# Interface edits in a minibinder against a DUF6894 protein

The target is a DUF6894 domain-containing protein from Sphingomonas.

Target sequence: MPRFYFHTETDVRVTDTDGQEFGSYEDARREAIQTCEQMMKDAAVAFWGSRPWNVSVTDETGLILWKIYIDGQTSAAGRSLEPRIAGSDPDPDRPTIL

Starting minibinder: LHKMSPKDGYLFIHLIALQNLRKARNGKGEAAERRAEHYKTIASLIKEGRVRDAARYLADVLKTYPQDYTEKSIRYVSERIERILL

Computed backbone of the complex, before any changes:
Amino acid sequence: MPRFYFHTETDVRVTDTDGQEFGSYEDARREAIQTCEQMMKDAAVAFWGSRPWNVSVTDETGLILWKIYIDGQTSAAGRSLEPRIAGSDPDPDRPTIL
Amino acid sequence: LHKMSPKDGYLFIHLIALQNLRKARNGKGEAAERRAEHYKTIASLIKEGRVRDAARYLADVLKTYPQDYTEKSIRYVSERIERILL
């Protein structure tokens, strides 16, 4: 059975050196989705401080087969709801959102 | 060894926990499930700023479940805890 390697990255990277055999690529892709689900469920509080997240699935040679990318953006309005560091305000010269 | 932020430490350990959850889902047994639960607990303690409690918990786990861990897997976690404490 083919072996797939599931690498995870936030602002830290964890490579998968063990891998896992699956009977089909569909099963490996489903496993990658389950990894994303668990990351979001269990580490949600860390997301905004460590985004973007990604899961990369490779073969044994390191060739990337699939990549799942999870990101989010905070608007100026959303940022105004965050707790402030003393003396900080929304910047009136803030560049446009990219 | 270089100092590591508590955030990077608990994220790294949590991602290792997810590797063990993958193994448990794919029939690698109760040892993988226990490792995942232990690593999640360690990551949570670090996230709460209780890094020395995480070290003590790891020591207790290794005493109770020595067969579930290798020297390499222990070093992954213990090194991160040590780097946070630098």
């Amino acid at each position: 059975m083919p072996r797939f390697y599931f690498h995870t990255e936030t602002d830290v990277r964890v490579t998968d050196t063990d891998g896992q055999e699956f009977g089909s690529y569909e099963d490996a892709r489903r496993e990658a989705i389950q990894t994303c689900e668990q990351m979001m469920k269990d580490a949600a509080v860390a997301f905004w401080g460590s985004r973007p997240w990604n899961v990369s699935v490779t073969d044994e040679t390191g060739l990337i087969l699939w990549k799942i990318y999870i990101d989010g953006q905070t608007s100026a309005a959303g940022r105004s709801l965050e707790p402030r560091i003393a003396g900080s305000d929304p910047d009136p010269d803030r560049p446009t959102i990219l | 060894l270089h100092k590591m932020s508590p955030k990077d430490g608990y994220l790294f350990i949590h991602l290792i926990a997810l590797q063990n959850l993958r193994k448990a889902r794919n029939g690698k047994g109760e040892a993988a499930e226990r490792r995942a639960e232990h690593y999640k607990t360690i990551a949570s303690l670090i996230k709460e700023g209780r890094v020395r409690d995480a070290a003590r918990y790891l020591a207790d786990v290794l005493k109770t479940y020595p067969q579930d861990y290798t020297e390499k897997s222990i070093r992954y976690v213990s090194e991160r805890i040590e780097r946070i404490l630098l």

All structures and binding effects described here are computed rather than measured, and would need confirming by experiment.

## Round 1: K7R, D8P, R22K and K47R

The variant combining K7R, D8P, R22K and K47R ranks far lower than the starting design. It cannot be placed on the target with confidence. Originally, the binder's Arg22 packs against target Phe6 and Glu31 and forms a salt bridge with Asp16, while its Lys7 pairs with target Asp11. Lysine at 22 keeps the charge but lacks arginine's flat guanidinium group, and proline at 8 may disturb helix 1. Neither possibility is tested alone.

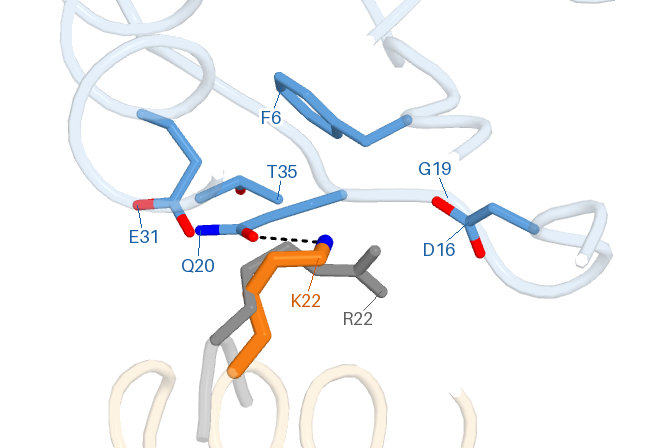
R22K near target Phe6, Asp16 and Glu31, with the old side chain gray, the new one orange and target residues blue. Only one of the repeated predictions is pictured each time, with dashes for its possible hydrogen bonds; the discussion ignores those that don't recur across predictions.

## Round 2: K7Y and Q19H

With K7Y and Q19H, the design is expected to be a much weaker binder than the starting design, still the running best. No reliable binding arrangement emerges. Tyrosine cannot reproduce the salt bridge from binder Lys7 to target Asp11, and histidine may lack the reach with which binder Gln19 hydrogen-bonds to the backbone of target Thr15.

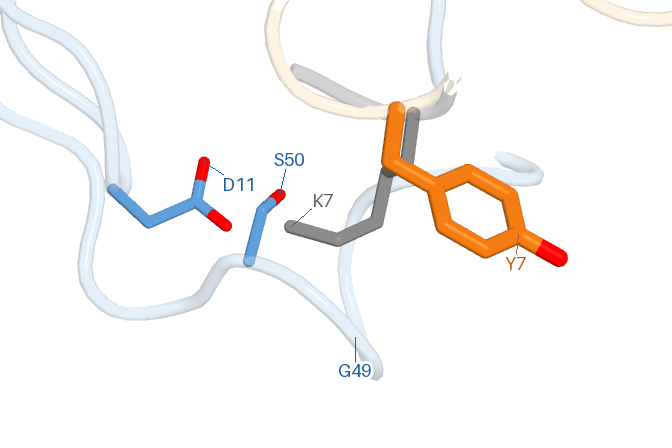
K7Y, overlaid on the earlier design's pose, near target Asp11, Gly49 and Ser50.

## Round 3: L15V, L21E, K23T and R25D

Together, L15V, L21E, K23T and R25D rank far worse than the running best. The model finds no convincing placement. These helix 1 edits replace leucines that pack on target Val14 and Met39 (position 15) and Gln38 (position 21), and remove salt bridges to target Asp18 (position 23) and Glu31 (position 25). Adding acidic side chains while deleting basic ones plausibly makes this acidic patch repel the binder.

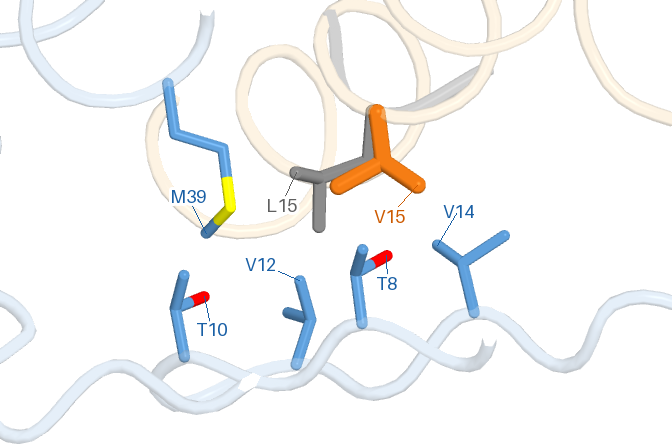
L15V, overlaid on the earlier design's pose, near target Thr8, Val14 and Met39.

## Round 4: F12L and R22Q

The pairing of F12L and R22Q is expected to hurt binding greatly. The complex is too uncertain for new contacts to be read. Binder Phe12 had rested on target Val14, where leucine offers less surface, and neutral glutamine cannot replace the salt bridge from binder Arg22 to target Asp16. Either loss could contribute.

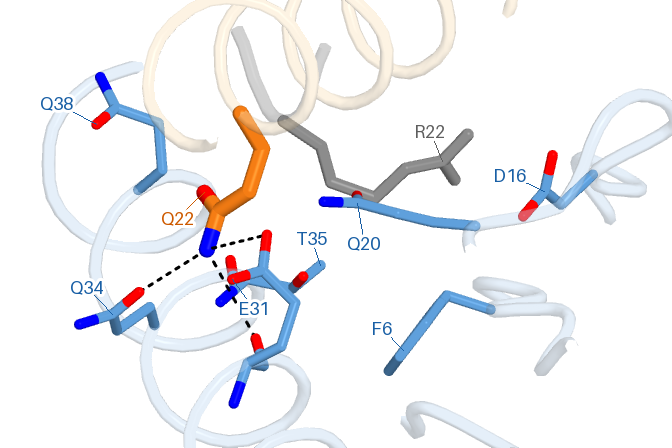
R22Q among target Phe6, Asp16, Gln20 and Glu31.

## Round 5: D8Q, R22H, N26I and K47R

A variant carrying D8Q, R22H, N26I and K47R is far inferior by the score. Its position on the target is unresolved. Removing binder Asp8 should ease repulsion from target Asp11, but histidine at 22 is shorter than arginine and mostly uncharged, and isoleucine cannot make the hydrogen bond from binder Asn26 to target Glu31. Lysine, glutamine and histidine at 22 have all accompanied large drops, suggesting that arginine matters, although other edits were always present.

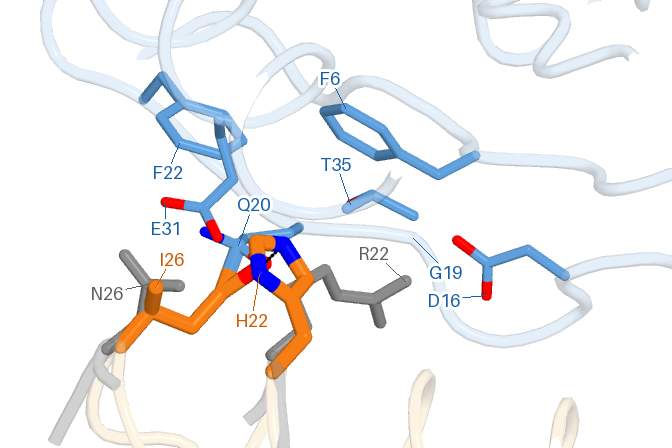
R22H and N26I near target Phe6, Asp16, Phe22 and Glu31.

## Round 6: D60S

D60S leaves the ranking essentially unchanged, and the starting design remains the running best. Neither aspartate nor serine at this helix 3 position makes lasting contact with the target, which probably explains the indifference.

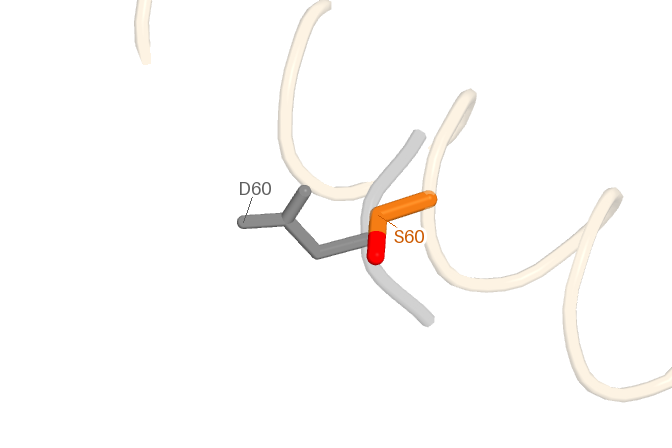
D60S, with no target residue near enough to be drawn.

## Round 7: L15G

L15G is expected to make a much stronger binder and becomes the running best. Leucine in this helix 1 position packed on target Thr8, Val14 and Met39, whereas glycine only grazes Thr8 and Val14. Elsewhere, binder His14 gains a hydrogen bond to target Asp42, and binder Gln19 packs on target Asp16.

Glycine usually destabilizes a helix, so the gain suggests that leucine crowded the interface and its removal lets neighboring residues settle. Valine in round 3 retained a branched side chain and came with other edits, so it does not contradict this reading.

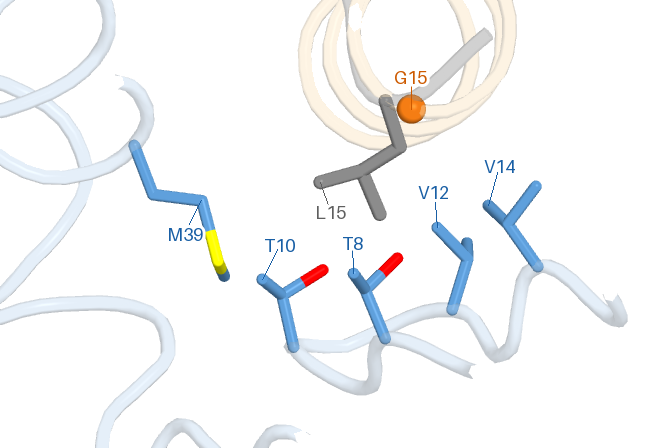
L15G facing target Thr8, Val14 and Met39.

## Round 8: Y10F, H14N, A43S and K72A

Adding Y10F, H14N, A43S and K72A yields a design that ranks higher, and all four are carried forward. Binder Tyr10 packed on target Ala46; phenylalanine also reaches Ala43, a nonpolar patch that may suit a ring without a hydroxyl. Asparagine at 14 preserves histidine's packing and hydrogen bond with target Asp42, and binder Leu11 gains contact with target Thr10. Binder positions 43 and 72 make no persistent target contact before or after. No single edit can be credited.

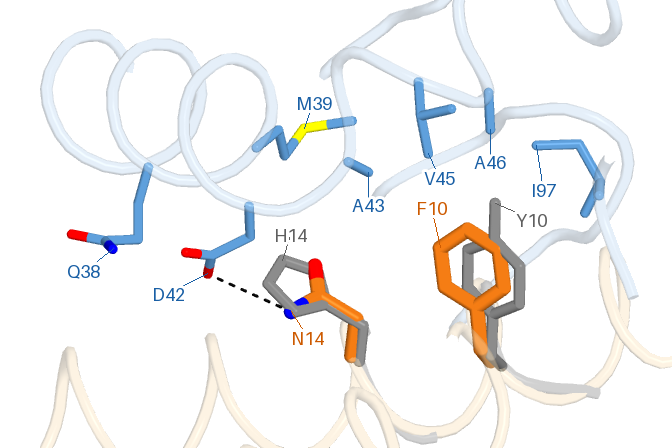
H14N and Y10F beside target Asp42, Ala43, Val45 and Ala46.

## Round 9: K23Q and R25Y

Introducing K23Q and R25Y makes the design rank far worse than the running best. No dependable pose is found. The binder gives up the salt bridges from Lys23 to target Asp18 and from Arg25 to target Glu31. As round 3 also hinted, positive charge at this end of helix 1 appears valuable, though the two positions are not separated.

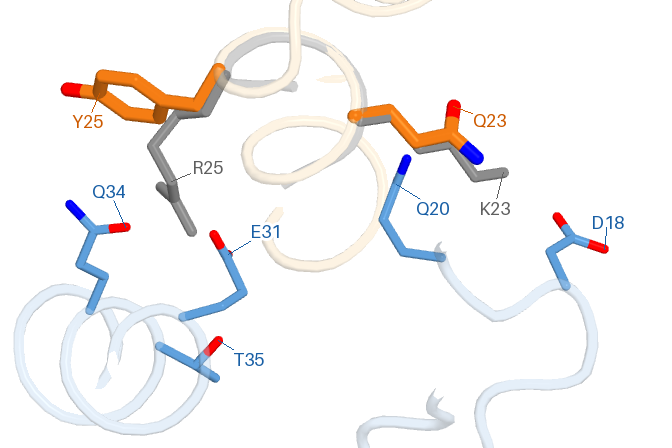
R25Y and K23Q, overlaid on the earlier design's pose, near target Asp18, Glu31 and Gln34.

## Round 10: L11Y, N14E, L18M and K23N

The set L11Y, N14E, L18M and K23N is expected to give a far weaker binder. Its docking is uncertain, leaving only the old contacts as a guide. Glutamate at 14 would put a negative charge beside target Asp42, asparagine's hydrogen-bond partner. Tyrosine may crowd the space binder Leu11 occupied against target Thr10 and Ala46. The edits also alter packing on target Gln38 and Met39 at position 18 and remove the salt bridge to target Asp18.

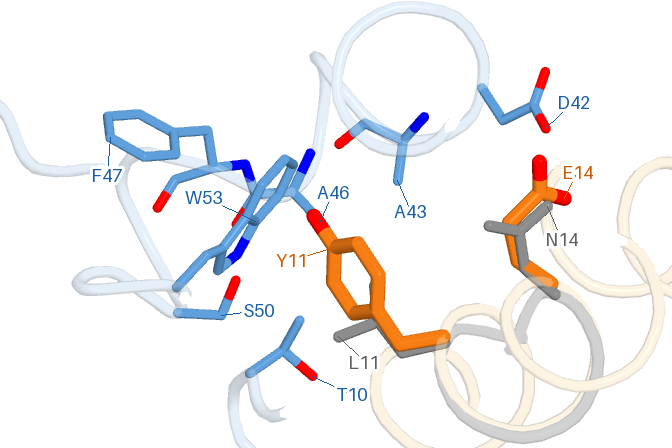
L11Y and N14E, overlaid on the earlier design's pose, near target Thr10, Asp42 and Ala46.

## Round 11: K7W and I46M

K7W with I46M ranks lower than the running best. Tryptophan packs on target Val45 and Ala46 but forfeits lysine's salt bridge to target Asp11 and hydrogen bond to the Gly49 backbone. Binder Phe12 also loses contact with target Val14, while binder position 46 stays off the interface. Aromatic packing seems a poor exchange for lysine's polar contacts, although I46M could act indirectly.

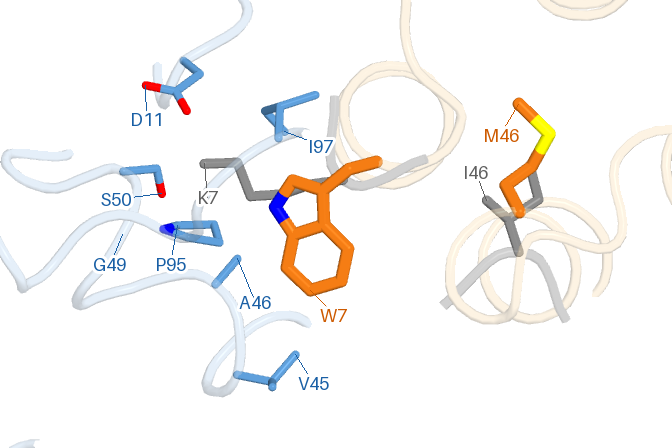
K7W and I46M, shown with target Asp11, Val45, Ala46 and Gly49.

## Round 12: L11M, I16L, N26T and K40T

By the score, the combination of L11M, I16L, N26T and K40T is far inferior. Methionine at 11 extends leucine's packing to target Ala43 and Trp53, but leucine at 16 only brushes target Val14, on which isoleucine packed. Threonine at 26 hydrogen-bonds to target Gln20 yet loses asparagine's contacts with Phe22 and Glu31, and K40T removes a salt bridge to target Asp42. The lost polar contacts may outweigh the added packing.

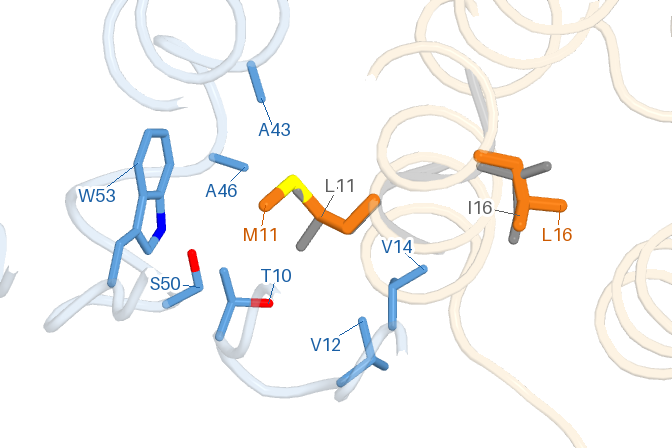
L11M and I16L near target Thr10, Val14, Ala46 and Trp53.

## Round 13: G49M

With G49M the design ranks about level with the running best, and the edit is not kept. This binder loop position has no stable target contact as glycine or methionine, so the added side chain apparently contributes little.

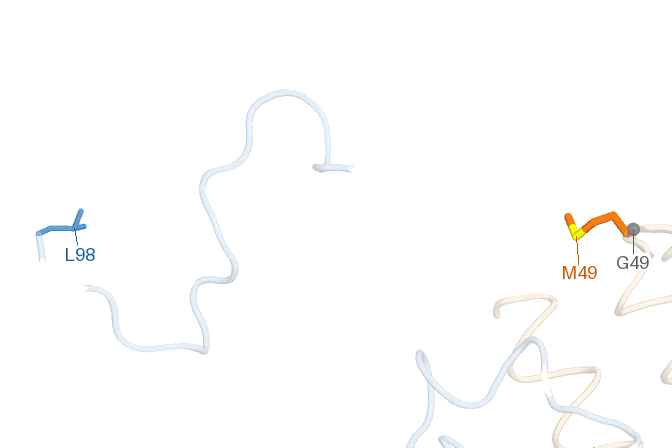
G49M, shown with target Leu98.

## Round 14: I16G and L18W

I16G and L18W together are expected to help binding, and the variant becomes the running best. Tryptophan keeps leucine's packing on target Gln38 and Met39, extends it to Asp42 and Ala43, and hydrogen-bonds to Asp42. Its indole offers a broad face and an NH donor, a combination neither leucine nor round 10's methionine provides.

Glycine at 16 gives up most of isoleucine's contact with target Val14, suggesting that this packing is dispensable. Binder Leu11 shifts from target Ala46 to Val12, and binder Lys23 comes near the like-charged target Arg3. How the gain divides between the edits is unknown.

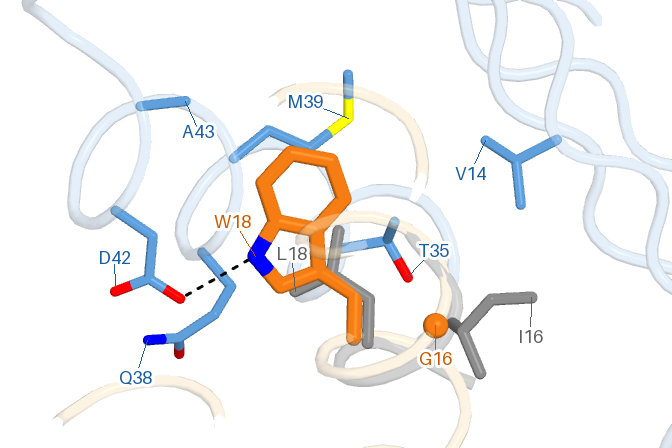
L18W and I16G against target Val14, Gln38, Met39 and Asp42.

## Round 15: L21F and Y76E

The variant with L21F and Y76E ranks far lower than the running best. It has no trustworthy placement. Binder Tyr76, in helix 4, had packed on target Thr15 and Thr17 and hydrogen-bonded to Thr15 and the Arg13 backbone. Glutamate lacks both its ring and its donor hydroxyl, and brings negative charge to an acidic loop. Phenylalanine may also be too large where binder Leu21 meets target Gln38.

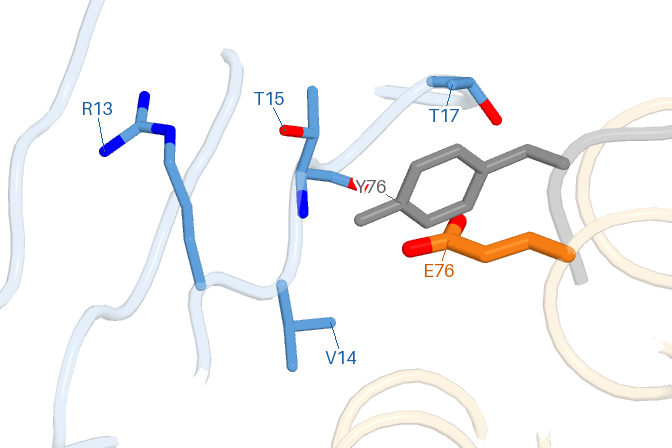
Y76E beside target Arg13, Val14, Thr15 and Thr17.

## Round 16: Y69F and S73T

Y69F and S73T jointly rank far worse than the running best. Binder position 69 only skims target Asp18 with either ring. Threonine at 73 retains serine's hydrogen bonds to target Thr17 and adds contacts with Asp18. However, binder Gln19 loses its bond to the target Thr15 backbone, and binder Leu11 leaves target Thr10. Helix 1 may have shifted, but the contacts do not readily explain so large a drop.

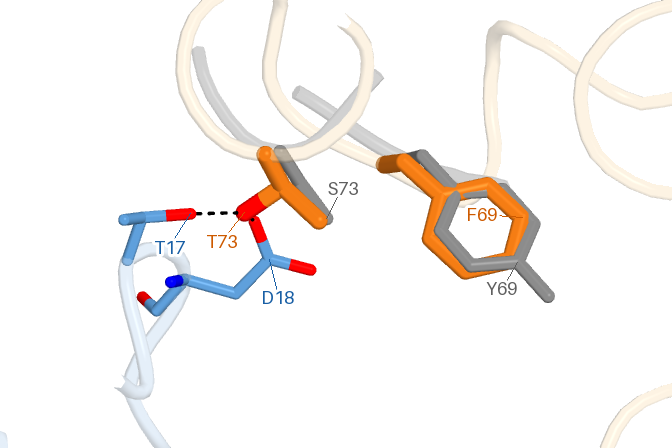
S73T and Y69F near target Thr17 and Asp18.

## What this target wants from a binder

The best design overall comes from round 14 and carries Y10F, H14N, L15G, I16G, L18W, A43S and K72A. It ranks far higher than the starting design, with a confidently predicted interface.

Final sequence: LHKMSPKDGFLFINGGAWQNLRKARNGKGEAAERRAEHYKTISSLIKEGRVRDAARYLADVLKTYPQDYTEASIRYVSERIERILL

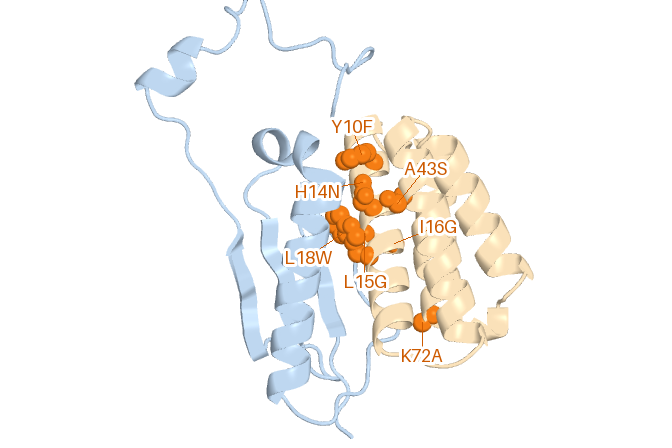
The final complex, with the target pale blue, the binder pale orange and side chains that differ from the start as orange spheres.

The predictions favor a first helix with large side chains flanking a pared-down middle. Binder Phe10 covers target Ala43, Val45 and Ala46, Leu11 and Phe12 meet target Val12, and Trp18 and Leu21 pack on target Gln38, with Trp18 also bonding to Asp42. Glycine is favored at binder position 15, the only gain traced to a single edit, and is accommodated at 16.

Polar contacts anchor both ends: binder Lys7, Arg22 and Arg25 pair with target Asp11, Asp16 and Glu31, respectively, while Asn26 bonds to Glu31, and Gln19 and Lys23 to the target backbone. Binder Thr70, Ser73 and Tyr76 supply hydroxyl-bearing side chains along the target loop from Arg13 to Asp18.

The predictions disfavor leucine's bulk at binder position 15 and, on the evidence of combined edits, removing these basic residues, adding acidic ones near target carboxylates, or disturbing the hydrogen bonds to that loop. The single edits at binder positions 49 and 60, which make no lasting target contact, have little predicted effect.